A nanobody against a bacterial CBS domain protein

The surface this nanobody covers is a patch of helices and adjoining loops on a bacterial CBS domain-containing protein, where leucines lie among charged side chains.

Target sequence: MIERAIETEDIRALGLGAPITVRTDATLQEVVETLQARHIGCVLVVDPDGKLAGIFTERDLLTKVALRSLDWSKERVADFMTRDPETLRPEDRIAWALKLMHVGGYRHVPLTDADGRPVGVISVKDIVDYIVDLFPSPVLNLPPEPHQTAFSDGESGGEG

Starting nanobody: QVQLVESGGGLVQAGGSLRLSCVVSGSTLSGYLPGWYRQAPGKQRELVAAIDTEGRAEYVDSVKGRFTISKDNAKKTVYLQMNSLKPEDTADYFCNLVGVGGPGEGVWGQGTQVTVSS

The two are predicted to dock like this:
């Protein structure tokens, strides 16, 4: 049942909102402030025609930017983003999104329309939330069981 | 002024464990990306572990399953639990909060040396 929903439903079933975008000439400072203010893990980068040019993620920030002595007010996101990322369309199957993320190691995949304009970003979390919503939530009313560890994970970031 | 002070390094035999601490003053942890980096002699500094905005840990492949990053927002402290240490883990270890200290400014402490003897 869950397998059939994932295999047959398209990405629109996830109910994703509009993506957060920045221009190719946006500075690293603008991008980092956006990530922080919106509490998000990535932004989509658009060219002057509004078409997807790339994606810039927290991993890019940690691996490409944080190790450098850079002036973030002058450095452009376009010089650090992943150019021409693999994308999906909203009408693509959820199962294909999972396969792309698994094989490619991506946490986020941009969604574009037929003209190459960004219309969303799908994440592993979005798919997990969709799957969880397919289950009723009767477990919240049950007494604790040995399998249900009360803490699941430790402090934020430790076990993730 | 934001300061990062690393501690907990030392000499340890292969297979041993160390817990590194990074105390942050002059800022909170919230809104930034805490991470541990290392620099071996003659090599460039590299990311070891980090915590993203969703609270998930990321690790370089060579330390997965052996190292655990965590943080305590109330104590303004970032931790790195290092288990099953190998000689190739020998390096200076540094913490960083990406985004702290303003644009174009890296705020790094003195680091803490980890030496793993065979």
């Amino acid at each position: 049942m869950i397998e059939r929903a994932i295999e047959t439903e398209d990405i629109r079933a996830l109910g994703l909102g509009a993506p957060i975008t920045v221009r190719t000439d946006a500075t690293l400072q603008e991008v980092v402030e956006t990530l922080q203010a919106r509490h998000i893990g990535c932004v989509l980068v658009v060219d002057p025609d509004g078409k997807l040019a790339g994606i810039f993620t927290e991993r890019d920030l940690l691996t490409k930017v944080a190790l450098r002595s850079l002036d973030w007010s002058k450095e452009r996101v376009a010089d650090f983003m992943t150019r021409d990322p693999e994308t999906l369309r909203p009408e693509d199957r959820i199962a294909w999104a999972l396969k792309l993320m698994h094989v490619g190691g991506y946490r986020h995949v941009p969604l574009t329309d037929a003209d190459g304009r960004p219309v969303g970003v799908i994440s592993v979390k979005d798919i997990v939330d969709y799957i969880v919503d397919l289950f009723p939530s009767p477990v919240l009313n049950l007494p604790p069981e040995p399998h249900q560890t009360a803490f699941s994970d430790g402090e934020s970031g430790g076990e993730g | 002024q934001v300061q990062l002070v690393e501690s907990g390094g030392g000499l340890v035999q292969a297979g041993g464990s160390l817990r590194l601490s990074c105390v942050v003053s002059g800022s909170t942890l919230s809104g930034y990306l805490p991470g541990w980096y290392r620099q071996a002699p003659g090599k460039q500094r590299e990311l070891v572990a980090a915590i993203d905005t969703e609270g998930r840990a990321e690790y370089v492949d060579s330390v997965k399953g052996r190292f655990t990053i965590s943080k305590d927002n109330a104590k303004k402290t970032v931790y790195l639990q290092m288990n099953s240490l190998k000689p190739e883990d020998t390096a200076d270890y540094f913490c960083n909060l990406v985004g702290v200290g303003g644009p174009g400014e890296g705020v790094w402490g003195q680091g803490t040396q980890v030496t793993v003897s065979s």

Every structure and change in binding described here comes from computation, and none has been checked by experiment. Each step edits the parent sequence, meaning the best design so far. Numbering runs sequentially along each chain, without an antibody numbering scheme. Residues belong to the binder unless labelled as the target's; CDR1, CDR2 and CDR3 are its binding loops.

Step 1. Problem: How do G31E, L33P and G55K alter the way the binder recognises the target? Solution: Predicted recognition worsens sharply, and the parent sequence stays. In CDR1, the G31 backbone hydrogen-bonds to target Q36 and L33 rests on target E58 and L62, while G55 in CDR2 skims the target's tail. The variant has no reliable placement. Losing two flexible glycines and adding a proline may distort the loops.

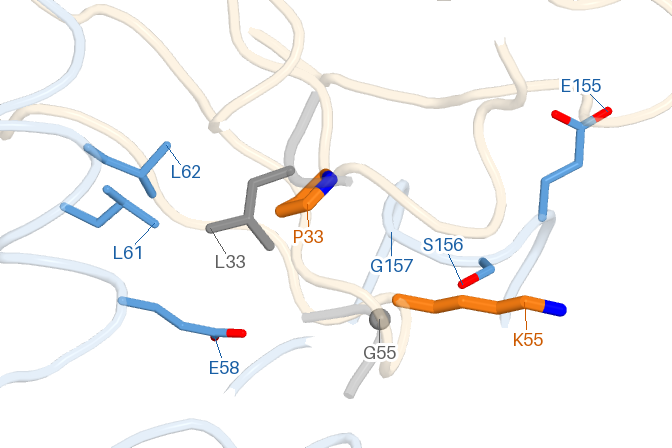
L33P and G55K overlaid on the parent pose near target E58, L62 and S156, with old side chains gray, new ones orange and target residues blue. Each close-up shows one of several predicted models, with close polar atoms joined by dashes; the text goes by what most predictions agree on, which may be fewer bonds.

Step 2. Problem: My budget covers only variants predicted to bind better. Does V100Y with G101E qualify? Solution: It doesn't; predicted binding goes down, so neither edit is kept. These CDR3 positions have no consistent target contact in the parent, and the variant cannot be placed with confidence. The contacts leave the loss unexplained.

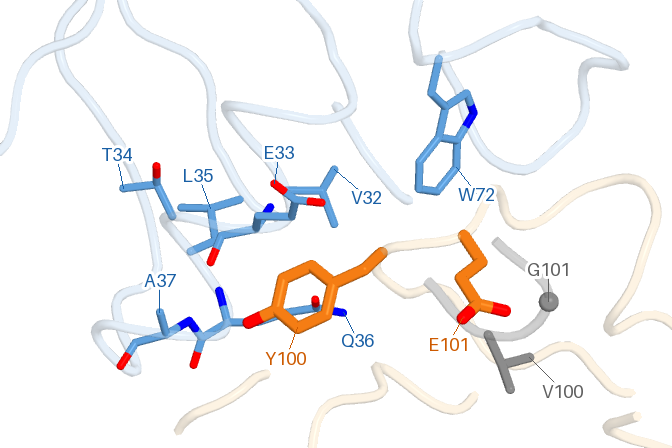
V100Y and G101E overlaid on the parent pose near target V32, E33, Q36 and W72.

Step 3. Problem: Could you tell me whether T53F with R56N improves predicted affinity? Solution: Yes, predicted affinity improves, and this becomes the parent sequence. In CDR2, F53 gives up threonine's side-chain hydrogen bond to target E58 but keeps the backbone one, and lies against target L35, Q36 and E58. N56 removes a positive charge close to target R107. The pose shifts, and L33 reaches target L61. Both added packing and reduced repulsion could contribute.

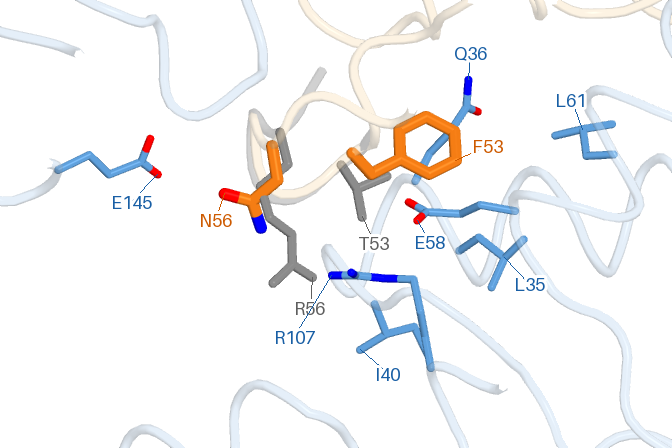
T53F and R56N with target L35, Q36, E58 and R107.

Step 4. Problem: Would you keep the S30K and L33D variant or drop it? Solution: Drop it; predicted binding suffers badly. S30 in CDR1 has no lasting contact, but L33 sits on target L61 and L62, and the variant finds no dependable pose. A likely cause is the cost of burying aspartate's charge against leucines, though the lysine may share the blame.

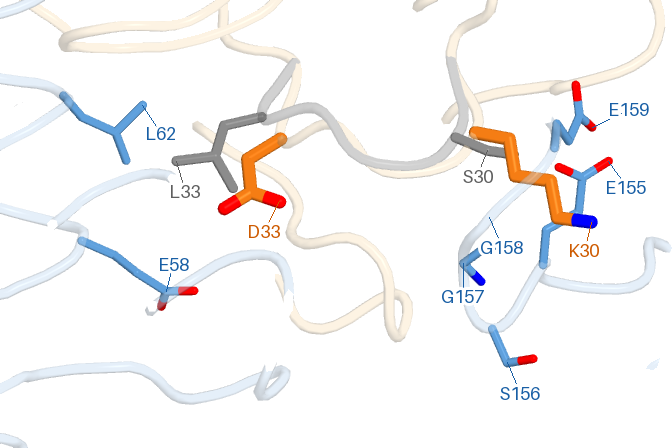
L33D and S30K overlaid on the parent pose near target E58, L62 and E155.

Step 5. Problem: What impact do S30Y and E54H have on modelled binding strength? Solution: Modelled strength decreases greatly, and the parent stands. S30 makes no regular contact, and E54 in CDR2 only brushes target H39, E58 and K125. The variant's placement is uncertain, and such faint contacts do not account for so large a loss.

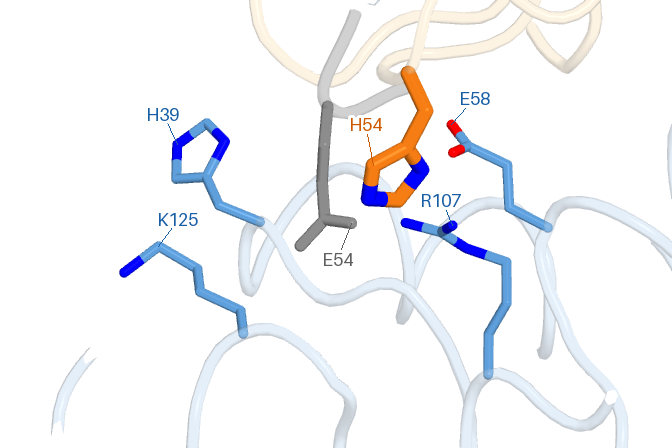
E54H with target H39, E58, R107 and K125.

Step 6. Problem: What happens to predicted affinity when E58D, P103G and G104F are introduced? Solution: Predicted affinity rises, and all three edits are carried forward. The shorter D58 in CDR2 retains the salt bridges to target R59 and R107. In CDR3, position 103 loses its contact with target Q29, and F104 finds no stable partner. L33 slips off target L61, but V98 gains target L62 and V100 gains target V32 and E33. The benefit may be indirect, through a reshaped CDR3.

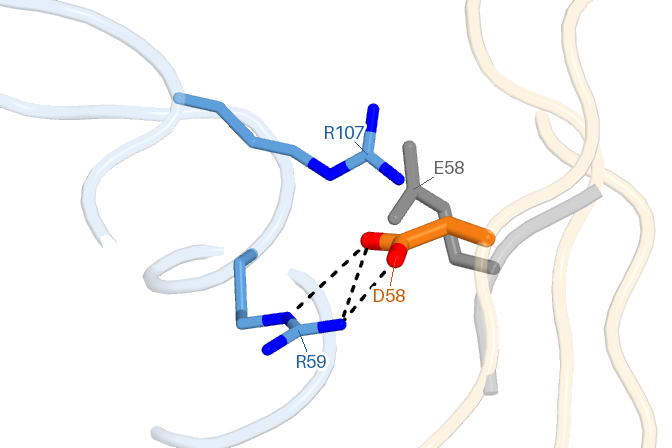
E58D with target R59 and R107.

Step 7. Problem: How does L33F change recognition of the target? Solution: Recognition is predicted to be much worse, so leucine stays. The ring adds target L61 to the existing contacts with target E58 and L62. However, V100 loses both target V32 and its backbone hydrogen bond to target Q36. This lone edit suggests that a rigid ring here unsettles CDR3, costing more than it gains.

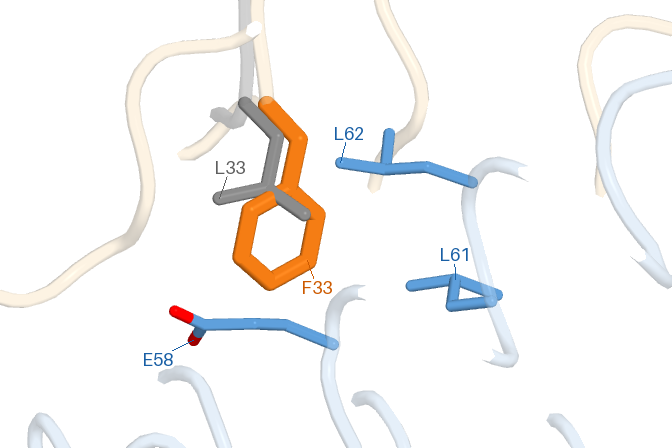
L33F with target E58, L61 and L62.

Step 8. Problem: With room only for predicted improvements, does A50I with F53Y make the cut? Solution: It doesn't; predicted binding falls steeply. In CDR2, I50 presses on target L62, which alanine only grazed. Y53 keeps most of phenylalanine's contacts but loses target H39. Crowding at 50 or a poorly accommodated hydroxyl at 53 is possible, but these modest contact changes do not settle the cause.

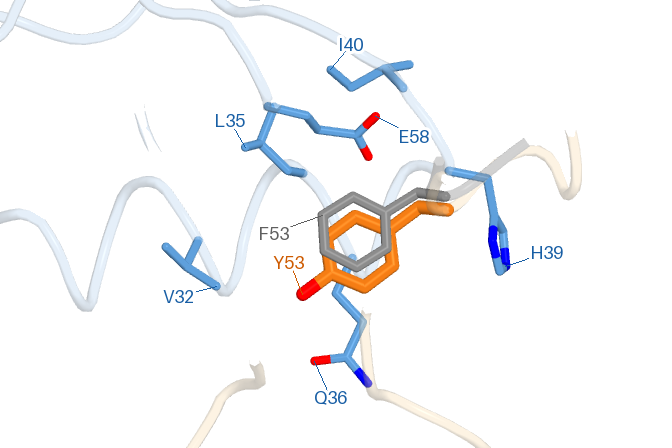
F53Y with target L35, Q36, H39 and E58.

Step 9. Problem: Could you say whether L33M with N56S improves computed affinity? Solution: Yes, computed affinity improves, giving a new parent sequence. M33 touches target L61 as well as target E58 and L62, while position 56 stays clear of the target. V98 loses target L62, but D52, F53 and E54 gain packing against target E58, L61 and I40, respectively. Flexible methionine may fit where phenylalanine was too rigid, although N56S could also help by shaping CDR2.

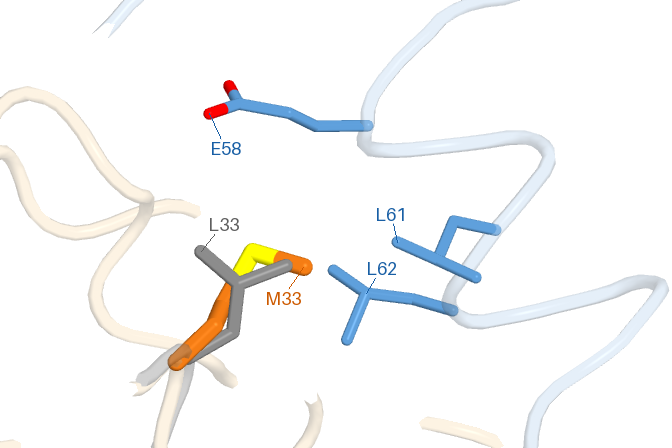
L33M with target E58, L61 and L62.

Step 10. Problem: Is the F53I and V98Y variant one to keep or to drop? Solution: Drop it; predicted binding suffers heavily. In the parent, F53 spans target L35, Q36, E58 and L61, and V98 in CDR3 also touches target L61. No trustworthy pose emerges for the variant. Shrinking one side chain and enlarging the other may spoil their shared fit around that leucine.

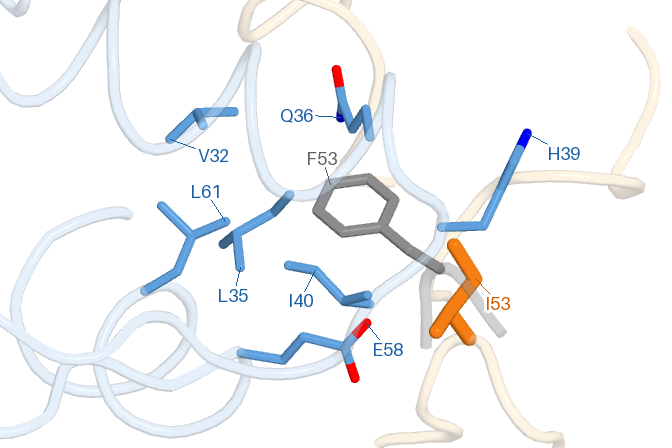
F53I with target L35, Q36, E58 and L61.

Step 11. Problem: Identify the impact of M33L and V100Y on predicted binding strength. Solution: Predicted strength decreases markedly, and the parent remains. L33 loses target L61. V100 lies against target Q29, V32, E33 and W72 and makes a backbone hydrogen bond to target Q36, whereas Y100 merely grazes that glutamine. The pose shifts, taking F53 off target L61 and E54 off target I40. Leucine was tolerated earlier, so the bulky tyrosine is the likelier cause.

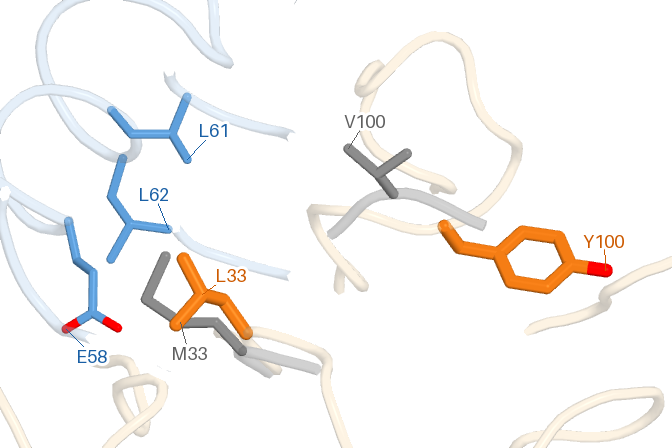
The V100Y and M33L step, with the old binder overlaid on the new pose near target E58, L61 and L62.

Step 12. Problem: Where does predicted affinity go with M33F, D52N and E105M? Solution: Predicted affinity falls a long way, and none is kept. F33 leaves target E58, L61 and L62 and only skims target Q36. N52 removes a like charge near target E58 but also the salt bridge to target R107. In CDR3, M105 touches target W72, as glutamate does. The displaced ring and the lost salt bridge are both plausible costs.

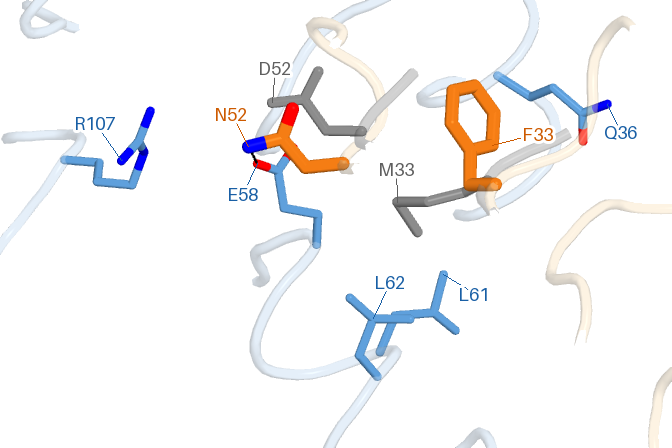
M33F and D52N with target Q36, E58, L62 and R107.

Step 13. Problem: How does G106S affect the way the binder recognises the target? Solution: Predicted recognition improves, and the edit joins the parent sequence. G106 in CDR3 has no persistent contact, whereas serine nestles against target A66 and hydrogen-bonds to its backbone. F53 also gains target V32. The small hydroxyl-bearing side chain probably anchors the loop, outweighing V100's loss of target Q29 and the approach of E105 to the like-charged target D71.

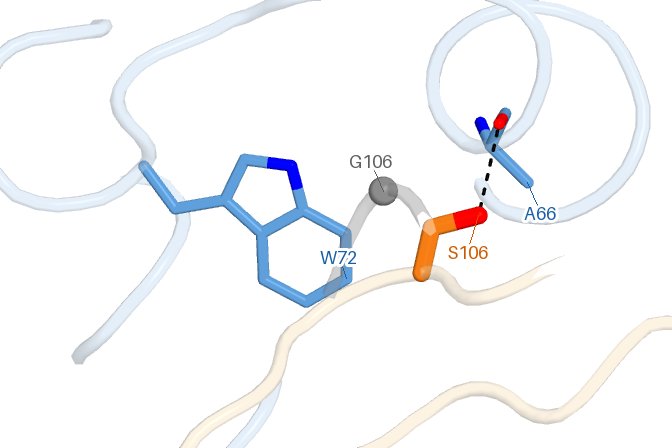
G106S with target A66 and W72.

Step 14. Problem: I can only afford variants expected to bind better. Does M33L with F53I qualify? Solution: No; expected binding goes far down. L33 retains only glancing contact with target L61 and L62, and I53 loses target V32, Q36 and L61. As the pose shifts, F104 gains target Q29, V32 and E33, but D58 loses its salt bridge to target R107. The branched replacements seem unable to fill the hydrophobic patch as well.

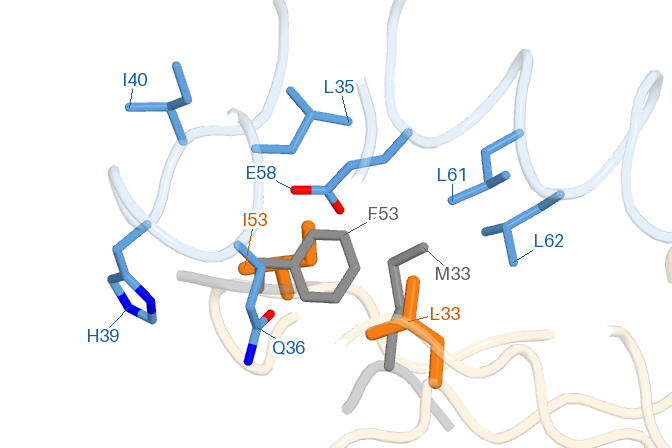
F53I and M33L with target L35, Q36, L61 and L62.

Step 15. Problem: Would E54F, D58W and V100T together improve predicted affinity? Solution: No, predicted affinity drops substantially, and the parent stays. F54 sheds a like charge and touches target H39, I40 and E58. W58 leans on target R59 but cannot form aspartate's salt bridges. T100 hydrogen-bonds to target Q36 but loses target V32, E33 and W72. The new contacts apparently cannot repay the lost charge pairing and valine packing.

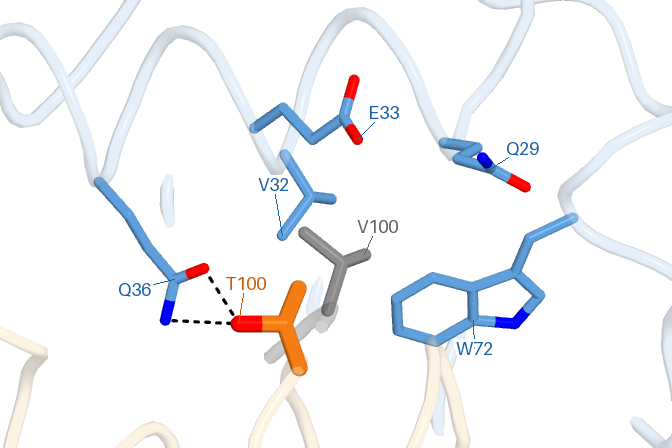
V100T with target V32, E33, Q36 and W72.

The best design is the one from step 13, carrying L33M, T53F, R56S, E58D, P103G, G104F and G106S. It is predicted to bind far better than the starting nanobody, with a confidently modelled interface.

Final sequence: QVQLVESGGGLVQAGGSLRLSCVVSGSTLSGYMPGWYRQAPGKQRELVAAIDFEGSADYVDSVKGRFTISKDNAKKTVYLQMNSLKPEDTADYFCNLVGVGGGFESVWGQGTQVTVSS

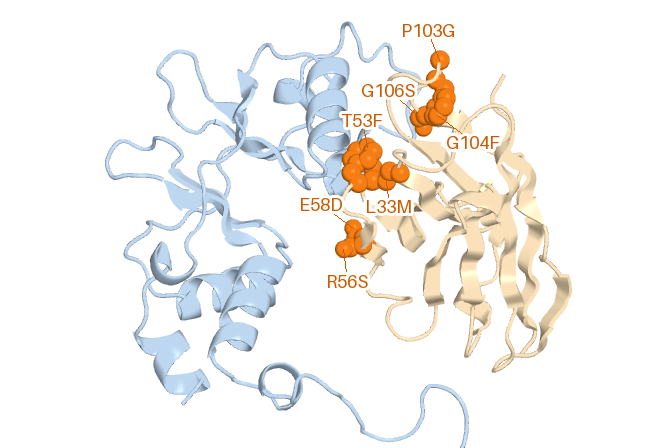
The final complex, with the target pale blue, the binder pale orange and side chains that differ from the start as orange spheres.

So what does this target want? The predictions favor a closely fitted hydrophobic centre: flexible methionine at 33 against target L61 and L62, phenylalanine at 53 across target V32, L35, Q36 and L61, and compact valines at 98 and 100. Around it, they favor acidic residues at 52 and 58 facing the target's R107 and R59, a small neutral residue at 56, and serine at 106 to bond with the backbone of target A66. Framework residues Y37, R45, L47 and W108 complete the interface, mainly over target L62, T63 and L67.

The clearest thing to avoid is phenylalanine at 33. The predictions also argue against proline or aspartate there, isoleucine or tyrosine at 53, tyrosine or threonine at 100, and removing the charge at 52 or 58, though each of those came with other edits and cannot be blamed alone.